Mutating an antibody Fv against a DUF3077 domain-containing protein

The target is a DUF3077 domain-containing protein: MSNDTFRFEAHQSLLELDAATTKMMMLVVAGEVSGCLWKEAFSRVGSAYTALASVVAGVQIDAMPALDGRSSDDLITPEK

The starting Fv, numbered sequentially along VH and along VL: VH: QITLKESGPTLVKPTQTLTLTCTFSGFEQLEFPSMDSWIRQPPGKALEWLASIIVSIFKIYNPSLKSRLTVTKDTSKNQVVLTMTNMDPVDTATYYCARTTYDDEEYWGQGTLVTVSS VL: DIQMTQSPSSLSTSVGDRVTITCRASQDIDDHLAWYQQKPGKAPKLLIYDADDLYSGVASRFSGSGSGTDFTFTISSLQPEDVATYFCQQSKKLPFTFGQGTKLEIK

Backbone model:
Amino acid sequence: MSNDTFRFEAHQSLLELDAATTKMMMLVVAGEVSGCLWKEAFSRVGSAYTALASVVAGVQIDAMPALDGRSSDDLITPEK
Amino acid sequence: QITLKESGPTLVKPTQTLTLTCTFSGFEQLEFPSMDSWIRQPPGKALEWLASIIVSIFKIYNPSLKSRLTVTKDTSKNQVVLTMTNMDPVDTATYYCARTTYDDEEYWGQGTLVTVSS
Amino acid sequence: DIQMTQSPSSLSTSVGDRVTITCRASQDIDDHLAWYQQKPGKAPKLLIYDADDLYSGVASRFSGSGSGTDFTFTISSLQPEDVATYFCQQSKKLPFTFGQGTKLEIK
Repeated sequence: MSNDTFRFEAHQSLLELDAATTKMMMLVVAGEVSGCLWKEAFSRVGSAYTALASVVAGVQIDAMPALDGRSSDDLITPEK
Repeated sequence: QITLKESGPTLVKPTQTLTLTCTFSGFEQLEFPSMDSWIRQPPGKALEWLASIIVSIFKIYNPSLKSRLTVTKDTSKNQVVLTMTNMDPVDTATYYCARTTYDDEEYWGQGTLVTVSS
Repeated sequence: DIQMTQSPSSLSTSVGDRVTITCRASQDIDDHLAWYQQKPGKAPKLLIYDADDLYSGVASRFSGSGSGTDFTFTISSLQPEDVATYFCQQSKKLPFTFGQGTKLEIK
């Protein structure tokens, strides 16, 4: 994964997690923690969390060819 | 192998504070967003929902018991802890922890019987 | 609090029979109802959620129906391993509340 690709994907993942968590929080405050709207919101948080976790795991994996589960090398990217 | 296990005292005297710990095992190393709940069942009676902690952040409580309950989560230990103050013999029950994942999988612990007696 | 009233409180029937258990909510809960099975000394096991959706890994002889306040749980052909207590649970409003249960036995 290139340094610029990592920075972009990490940022997009964090934006989605923030949006998903905000929607879920509004349901919790309203006491609506069941049913279709709740399940959709909860699932969105889960998917956002999983997407971010995948991006983070990619940093710990050796070089781009090793993203398939090989040992990780330094994947630290320059700031953008 | 996914497991949930409740631990804590099995005998408590009236007025004491009960602390129960639920330990989660077999889940992936990355912490999954979940709803973790405590439910109790007095002998021969219906289940009663006590509290839940949602995505390790939001805490919801049964309003009838809210002043007596605290739920916390220690993600580094994979544990959820319930504290219930001012125990009374009517609180004698089997206490369960449960987890609902964001993809609708549900897991229960085996339960632990807590007896409140002088 | 929303009261959940189950009927009957106990039921004894034969292997192969159709079993029907009802649950009534004191308020409209749409389809926010689950059915659980509990065997002695064991934790509850989820069978049906959202009134009529079968939980993963649950046998197809179990089914649910209803919406609003009146709900039905059905075992199409009773098997020996189905001896248990069955509970409904609503999740429309906090606190989540459970029925008292129906004890199912085989004659």

All structures and outcomes here come from comparing computed models of the interface, and none is measured.

1. What does VH E31R with VL F96T do to the starting design? Prediction: binding is essentially unchanged. Neither glutamate nor arginine at VH 31 makes a lasting contact. VL F96 rests against target V33, and threonine gives that up, while VH I54 reaches target V28 and VL L94 reaches target G31. These new contacts may offset the loss. The starting design stays.

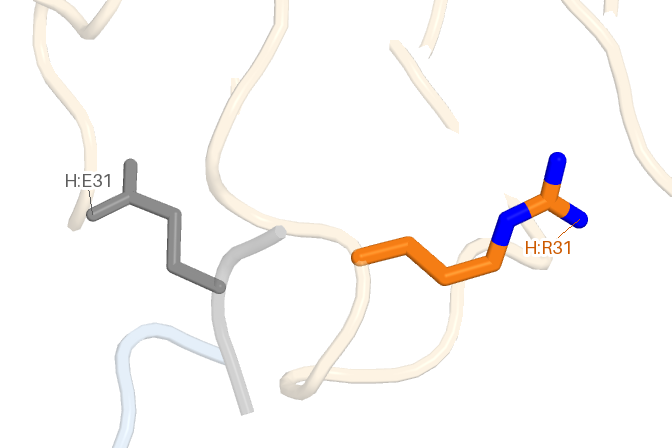
VH E31R, with the old binder laid onto the new pose, the old side chain gray and the new one orange; target residues, blue in the close-ups, are too distant to be drawn here. Only one of the repeated predictions is pictured each time, with dashes for its possible hydrogen bonds; the text follows the consensus of the predictions, so the two can differ.

2. How does VH E31D/Y102A fare? Prediction: the variant is a better predicted binder and becomes the best design so far. Unlike the glutamate, VH D31 lies against target Y49 and hydrogen bonds to it. VH Y102 covers target F42, S43 and G46 and hydrogen bonds to T50, whereas alanine keeps only F42. Nearby, VH F32 gains target G46 and VH M35 loosens from target F42. The aspartate's new bond may outweigh the lost ring, but neither mutation is tested alone.

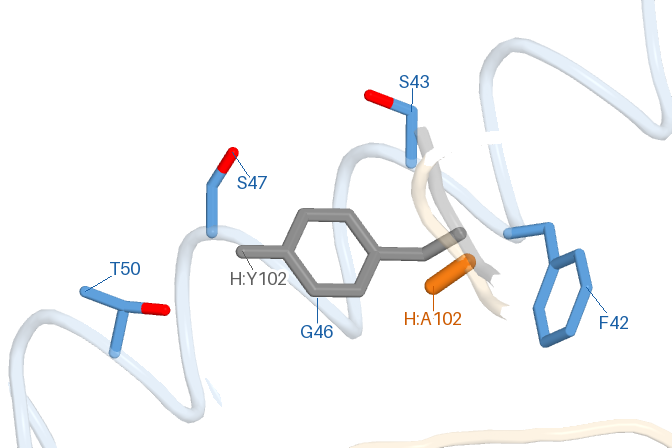
VH Y102A beside target F42, S43, G46, S47 and T50.

3. What happens with VH F32L? Prediction: binding is reduced relative to the best design so far. The phenylalanine lies over target G46 and Y49, while leucine only grazes target T50, and neighbouring VH D31 loses its hold on target Y49. Glycine leaves a shallow spot on a helix, which a flat ring probably covers better than a branched side chain does. VH F32 stays.

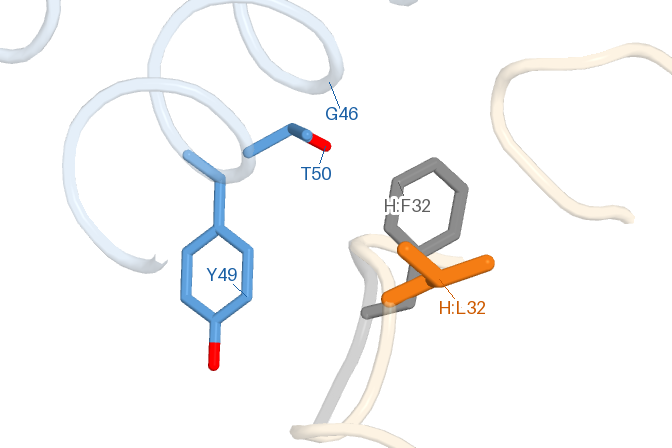
VH F32L with target G46, Y49 and T50.

4. What is the effect of VH M35F? Prediction: the mutation is tolerated, with no clear gain, and is not kept. Methionine sits at the fringe of target W38 and F42, and phenylalanine settles against both as well as target V33. An added ring seems a natural fit for this hydrophobic patch, so the contacts do not explain the lack of improvement.

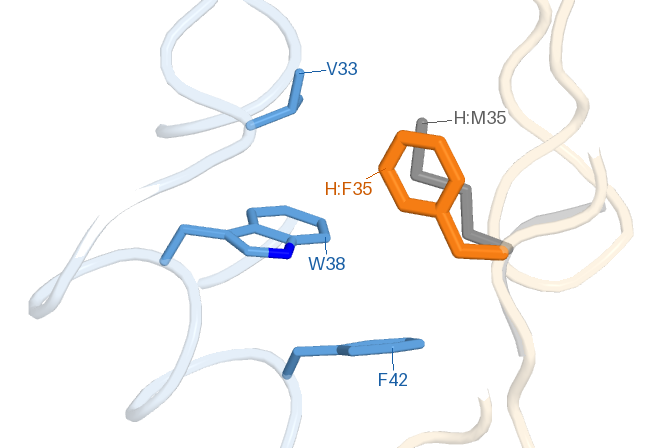
VH M35F with target V33, W38 and F42.

5. How does VH F58I compare? Prediction: it is a far poorer predicted binder. VH F58 spans target T21, M24, M25 and V28 along one helix face, but isoleucine reaches only the methionines. VH V55 gains target V45, yet the hydrogen bond from VH D31 to target Y49 goes, as does the packing of VH F32 on target G46 and of VL Y49 on target K39. Being hydrophobic is apparently not enough here, and the breadth of the ring seems to matter. VH F58 is retained.

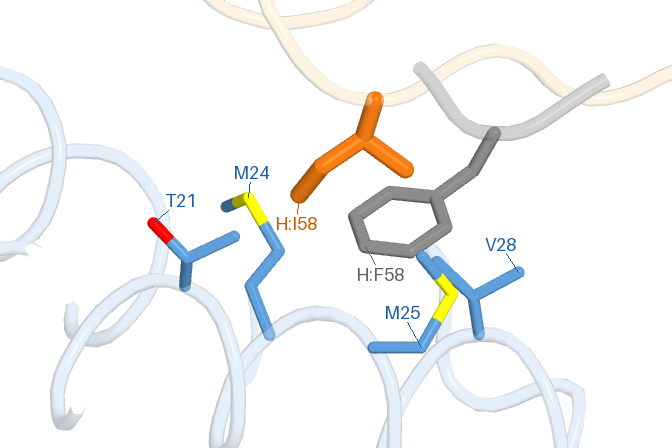
VH F58I against target T21, M24, M25 and V28.

6. What about VH F58Y with VL D50T? Prediction: binding stays about level, so neither mutation is carried forward. Tyrosine holds target M25 and V28 but lets go of T21 and M24. VL D50 only skims target G35 and K39, and threonine skims just K39. VH I54 gains target V33 as VH V55 loses target F42. Set beside the isoleucine variant, this suggests that an aromatic ring is the useful feature at VH 58.

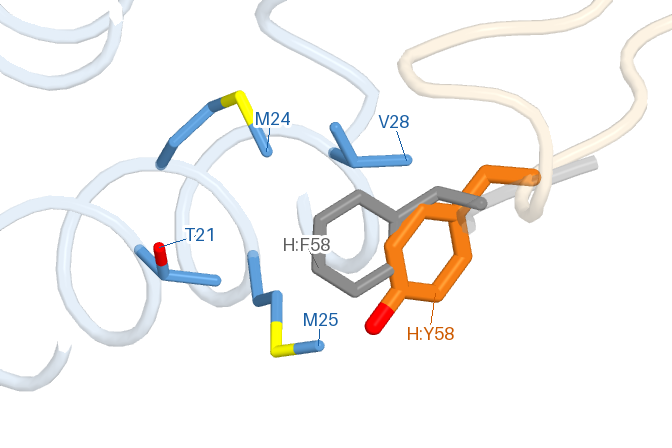
VH F58Y against target T21, M24, M25 and V28.

7. What does VL L94F/F96L do? Prediction: the pair is severely damaging and is dropped. Beforehand, VL L94 brushes target G31 and V33, and VL F96 sits against V33. The variant cannot be placed reliably on the target, so it has no new contacts to interpret. Since VL F96 is replaced without harm in the first variant, crowding at VL 94 is a possible cause, though this is not isolated.

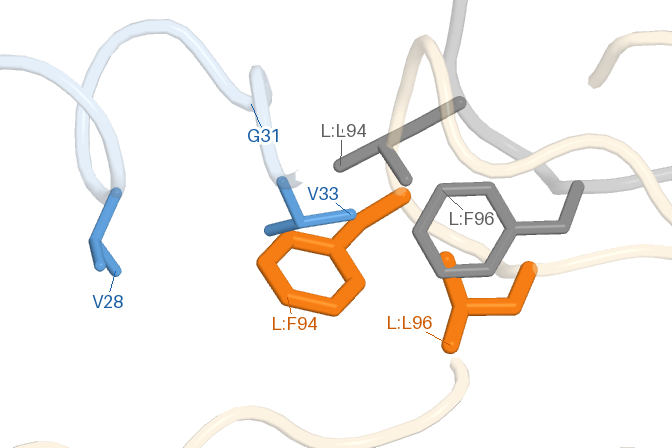
VL L94F/F96L near target V28, G31 and V33.

8. How do VH P33D and VL D50E work out together? Prediction: the variant is a poorer predicted binder and is set aside. The proline nestles against target V45, G46 and Y49, whereas aspartate hardly reaches target F42 and G46. VL E50 turns a marginal contact with target K39 into a salt bridge. Packing shifts elsewhere, and VL S91 loses a hydrogen bond to target S34. Putting a charge on a largely nonpolar patch may cost more than the salt bridge returns.

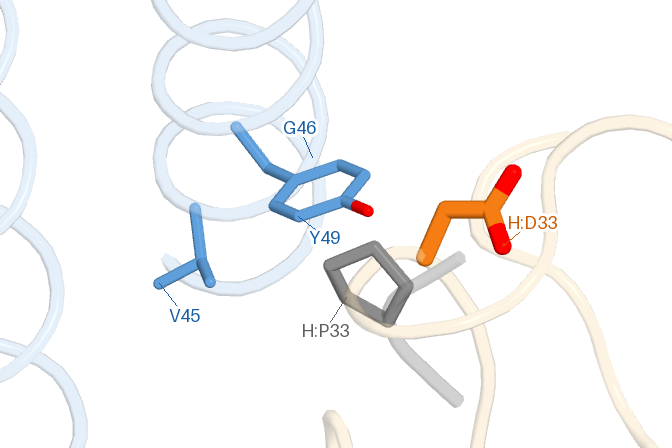
VH P33D with target V45, G46 and Y49.

9. What follows from VH M35D? Prediction: binding is sharply reduced, and the methionine stays. It makes only light contact with target W38 and F42, yet with aspartate no dependable binding arrangement emerges. Because phenylalanine is tolerated here, the likely problem is burying a charge beside these aromatic residues or within the Fv itself.

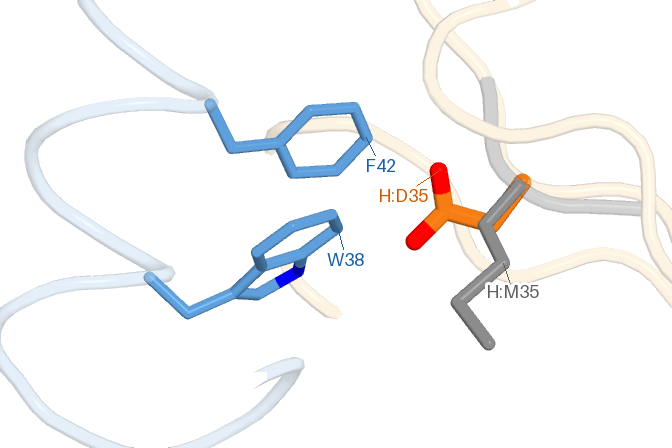
VH M35D near target W38 and F42.

10. What comes of VH A102E with VL S91D? Prediction: the combination is damaging and is not kept. Glutamate adds target G46 to alanine's contact with F42. VL D91 preserves serine's hydrogen bonds to target S34 and also presses against it. Despite some gains elsewhere, VH F32 leaves target G46 and Y49, and VL H32 leaves target G35. Neither new acid forms a salt bridge, so the cost of shedding their water may go unpaid.

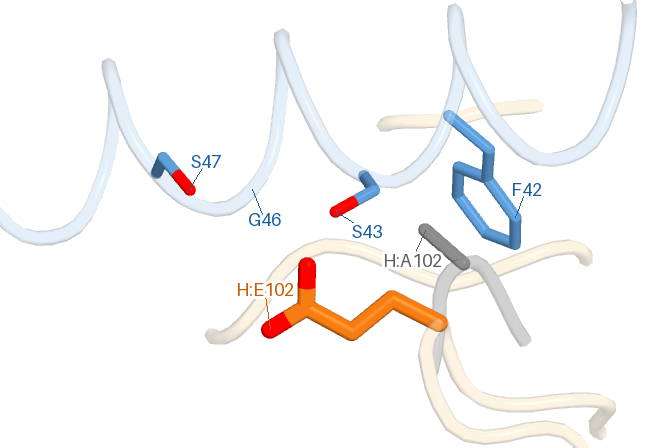
VH A102E with target F42, S43, G46 and S47.

11. How does VL Y49D fare? Prediction: the mutation is advantageous and joins the best design so far. This framework tyrosine leans on target K39, and aspartate replaces that contact with a salt bridge. VH I54 also gains target V28. Here the acid has a positive partner, and the charge pairing is the likely source of the improvement.

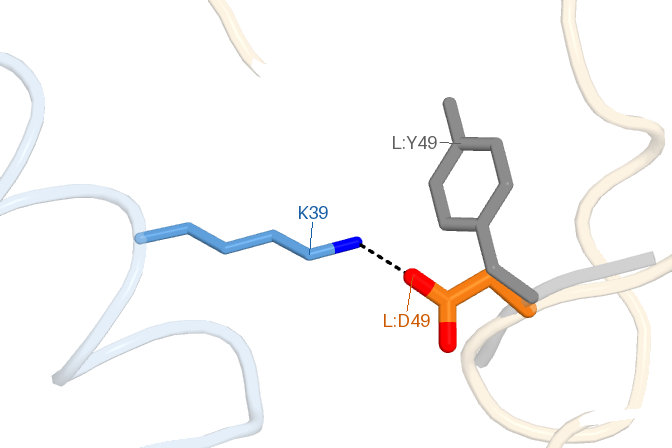
VL Y49D beside target K39.

12. What happens with VH D31M/S34I? Prediction: binding is greatly reduced, and both are dropped. VH D31 touches and hydrogen bonds to target Y49, although it sits near the like charge of target E79. Methionine removes that repulsion but finds no stable contact. VH 34 stays at the edge of target F42 as either serine or isoleucine. The surroundings shift too: VH F32 trades target G46 for V45, VH P33 trades target Y49 for F42, and VH A102 loses target F42. The lost bond or the added bulk could be unsettling CDR-H1.

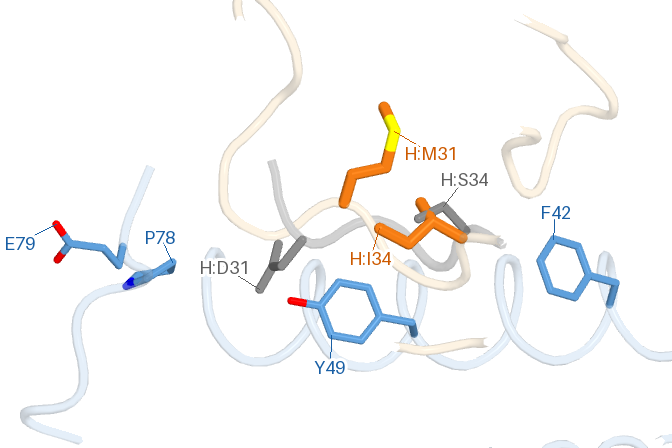
VH D31M/S34I with target F42, Y49, P78 and E79.

13. What is the effect of VH P33T/A102Y? Prediction: binding is improved, making this the best design so far. Threonine keeps proline's contacts with target G46 and Y49 but not V45, which VH V55 picks up. Where alanine meets only target F42, the restored tyrosine stretches across F42, S43, G46 and S47. VH L30 takes over from VH D31 on target Y49, and VH F32 loses target G46. Wider coverage of the helix may help, but removing this tyrosine was also part of an improvement earlier, so its own contribution is uncertain.

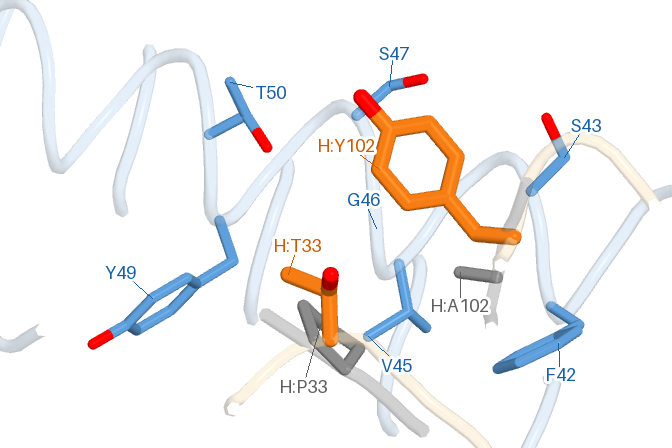
VH P33T/A102Y along target F42, S43, V45, G46, S47, Y49 and T50.

14. What about VH V55P/Y102N? Prediction: this is a much poorer predicted binder and is set aside. VH V55 tucks among target M24, F42 and V45, while proline makes no consistent contact. Asparagine keeps target F42 and G46 and hydrogen bonds to the F42 backbone, but gives up tyrosine's reach to S43 and S47. CDR-H2 also rearranges its contacts, with VH I57 gaining target M24 and VH F58 losing target M25. Lost nonpolar packing and a loop constrained by proline are both plausible causes.

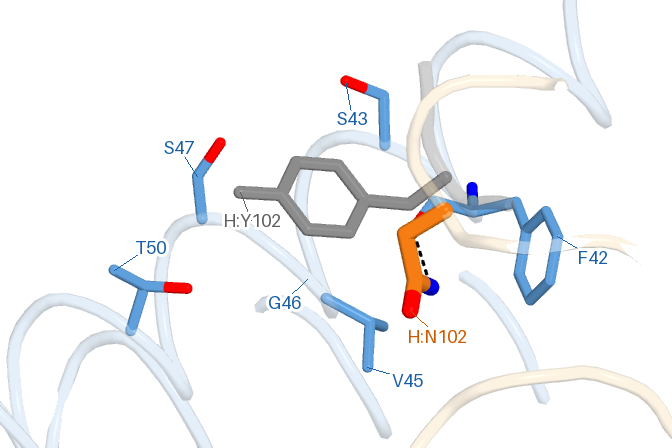
VH Y102N with target F42, S43, V45, G46, S47 and T50.

15. What does VH D104N do? Prediction: binding is about unchanged, and the aspartate stays. Both side chains lie against target K39, but asparagine exchanges the salt bridge for a hydrogen bond to target S43. VH Y102 also gains a backbone hydrogen bond to that serine. The new bonds may compensate, and target K39 still has acidic VL residues nearby.

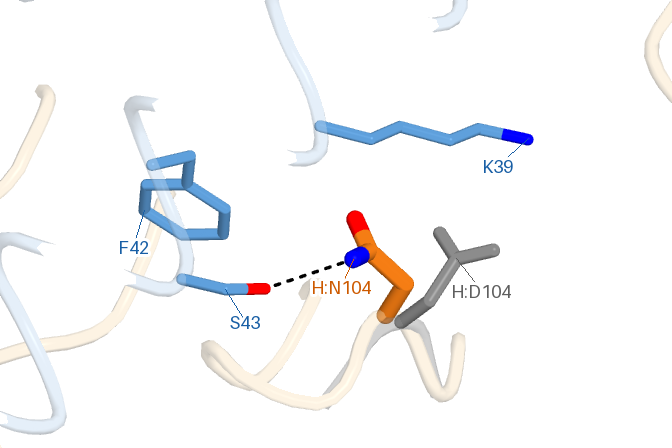
VH D104N with target K39, F42 and S43.

16. How does VH T101M compare? Prediction: the mutation is damaging, so threonine remains. Both side chains scarcely reach target F42, and the only contact lost is between VH Y102 and target S47. The longer methionine may shift CDR-H3, but the contacts explain little.

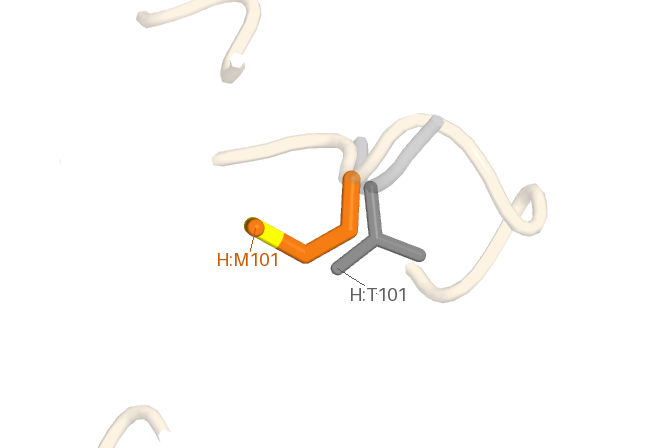
VH T101M, with no target residue close enough to be drawn.

The best design overall is variant 13, which differs from the start by VH E31D/P33T and VL Y49D, with VH 102 back at tyrosine. It is a far better predicted binder than the starting design, and its interface is modelled with moderate confidence.

Its sequence: VH: QITLKESGPTLVKPTQTLTLTCTFSGFEQLDFTSMDSWIRQPPGKALEWLASIIVSIFKIYNPSLKSRLTVTKDTSKNQVVLTMTNMDPVDTATYYCARTTYDDEEYWGQGTLVTVSS VL: DIQMTQSPSSLSTSVGDRVTITCRASQDIDDHLAWYQQKPGKAPKLLIDDADDLYSGVASRFSGSGSGTDFTFTISSLQPEDVATYFCQQSKKLPFTFGQGTKLEIK

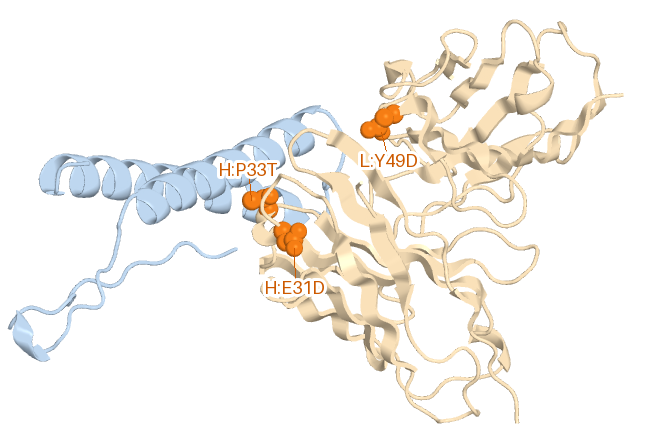
The whole final complex, with the target pale blue, the binder pale orange and the side chains of VH E31D/P33T and VL Y49D as orange spheres.

So what does this target want from a binder? On its helices, the predictions favor broad, mostly nonpolar coverage. That means an aromatic ring at VH 58 over target M24, M25 and V28, hydrophobic residues at VH 54 and 55 around target M24, W38 and F42, and methionine or phenylalanine at VH 35. Along target F42 to Y49, they favor phenylalanine at VH 32 and a compact, uncharged residue at VH 33. Aspartate at VH 31 and tyrosine at VH 102 belong to the best combination, though their support comes only from paired mutations.

At target K39 the predictions favor acidic partners, most clearly aspartate at VL 49, while VL 50 and VH 104 each accept a neutral polar residue in the variants tried. The target loop at V33 and S34 is held by VL F96 and by hydrogen bonds from VL H32 and S91.

The predictions argue against aliphatic replacements for the rings at VH 32 and 58, an acid at VH 35 and methionine at VH 101. With less certainty, because the mutations come in pairs, they also disfavor acids at VH 33, VH 102 and VL 91, proline at VH 55, and extra bulk at VH 34 or VL 94.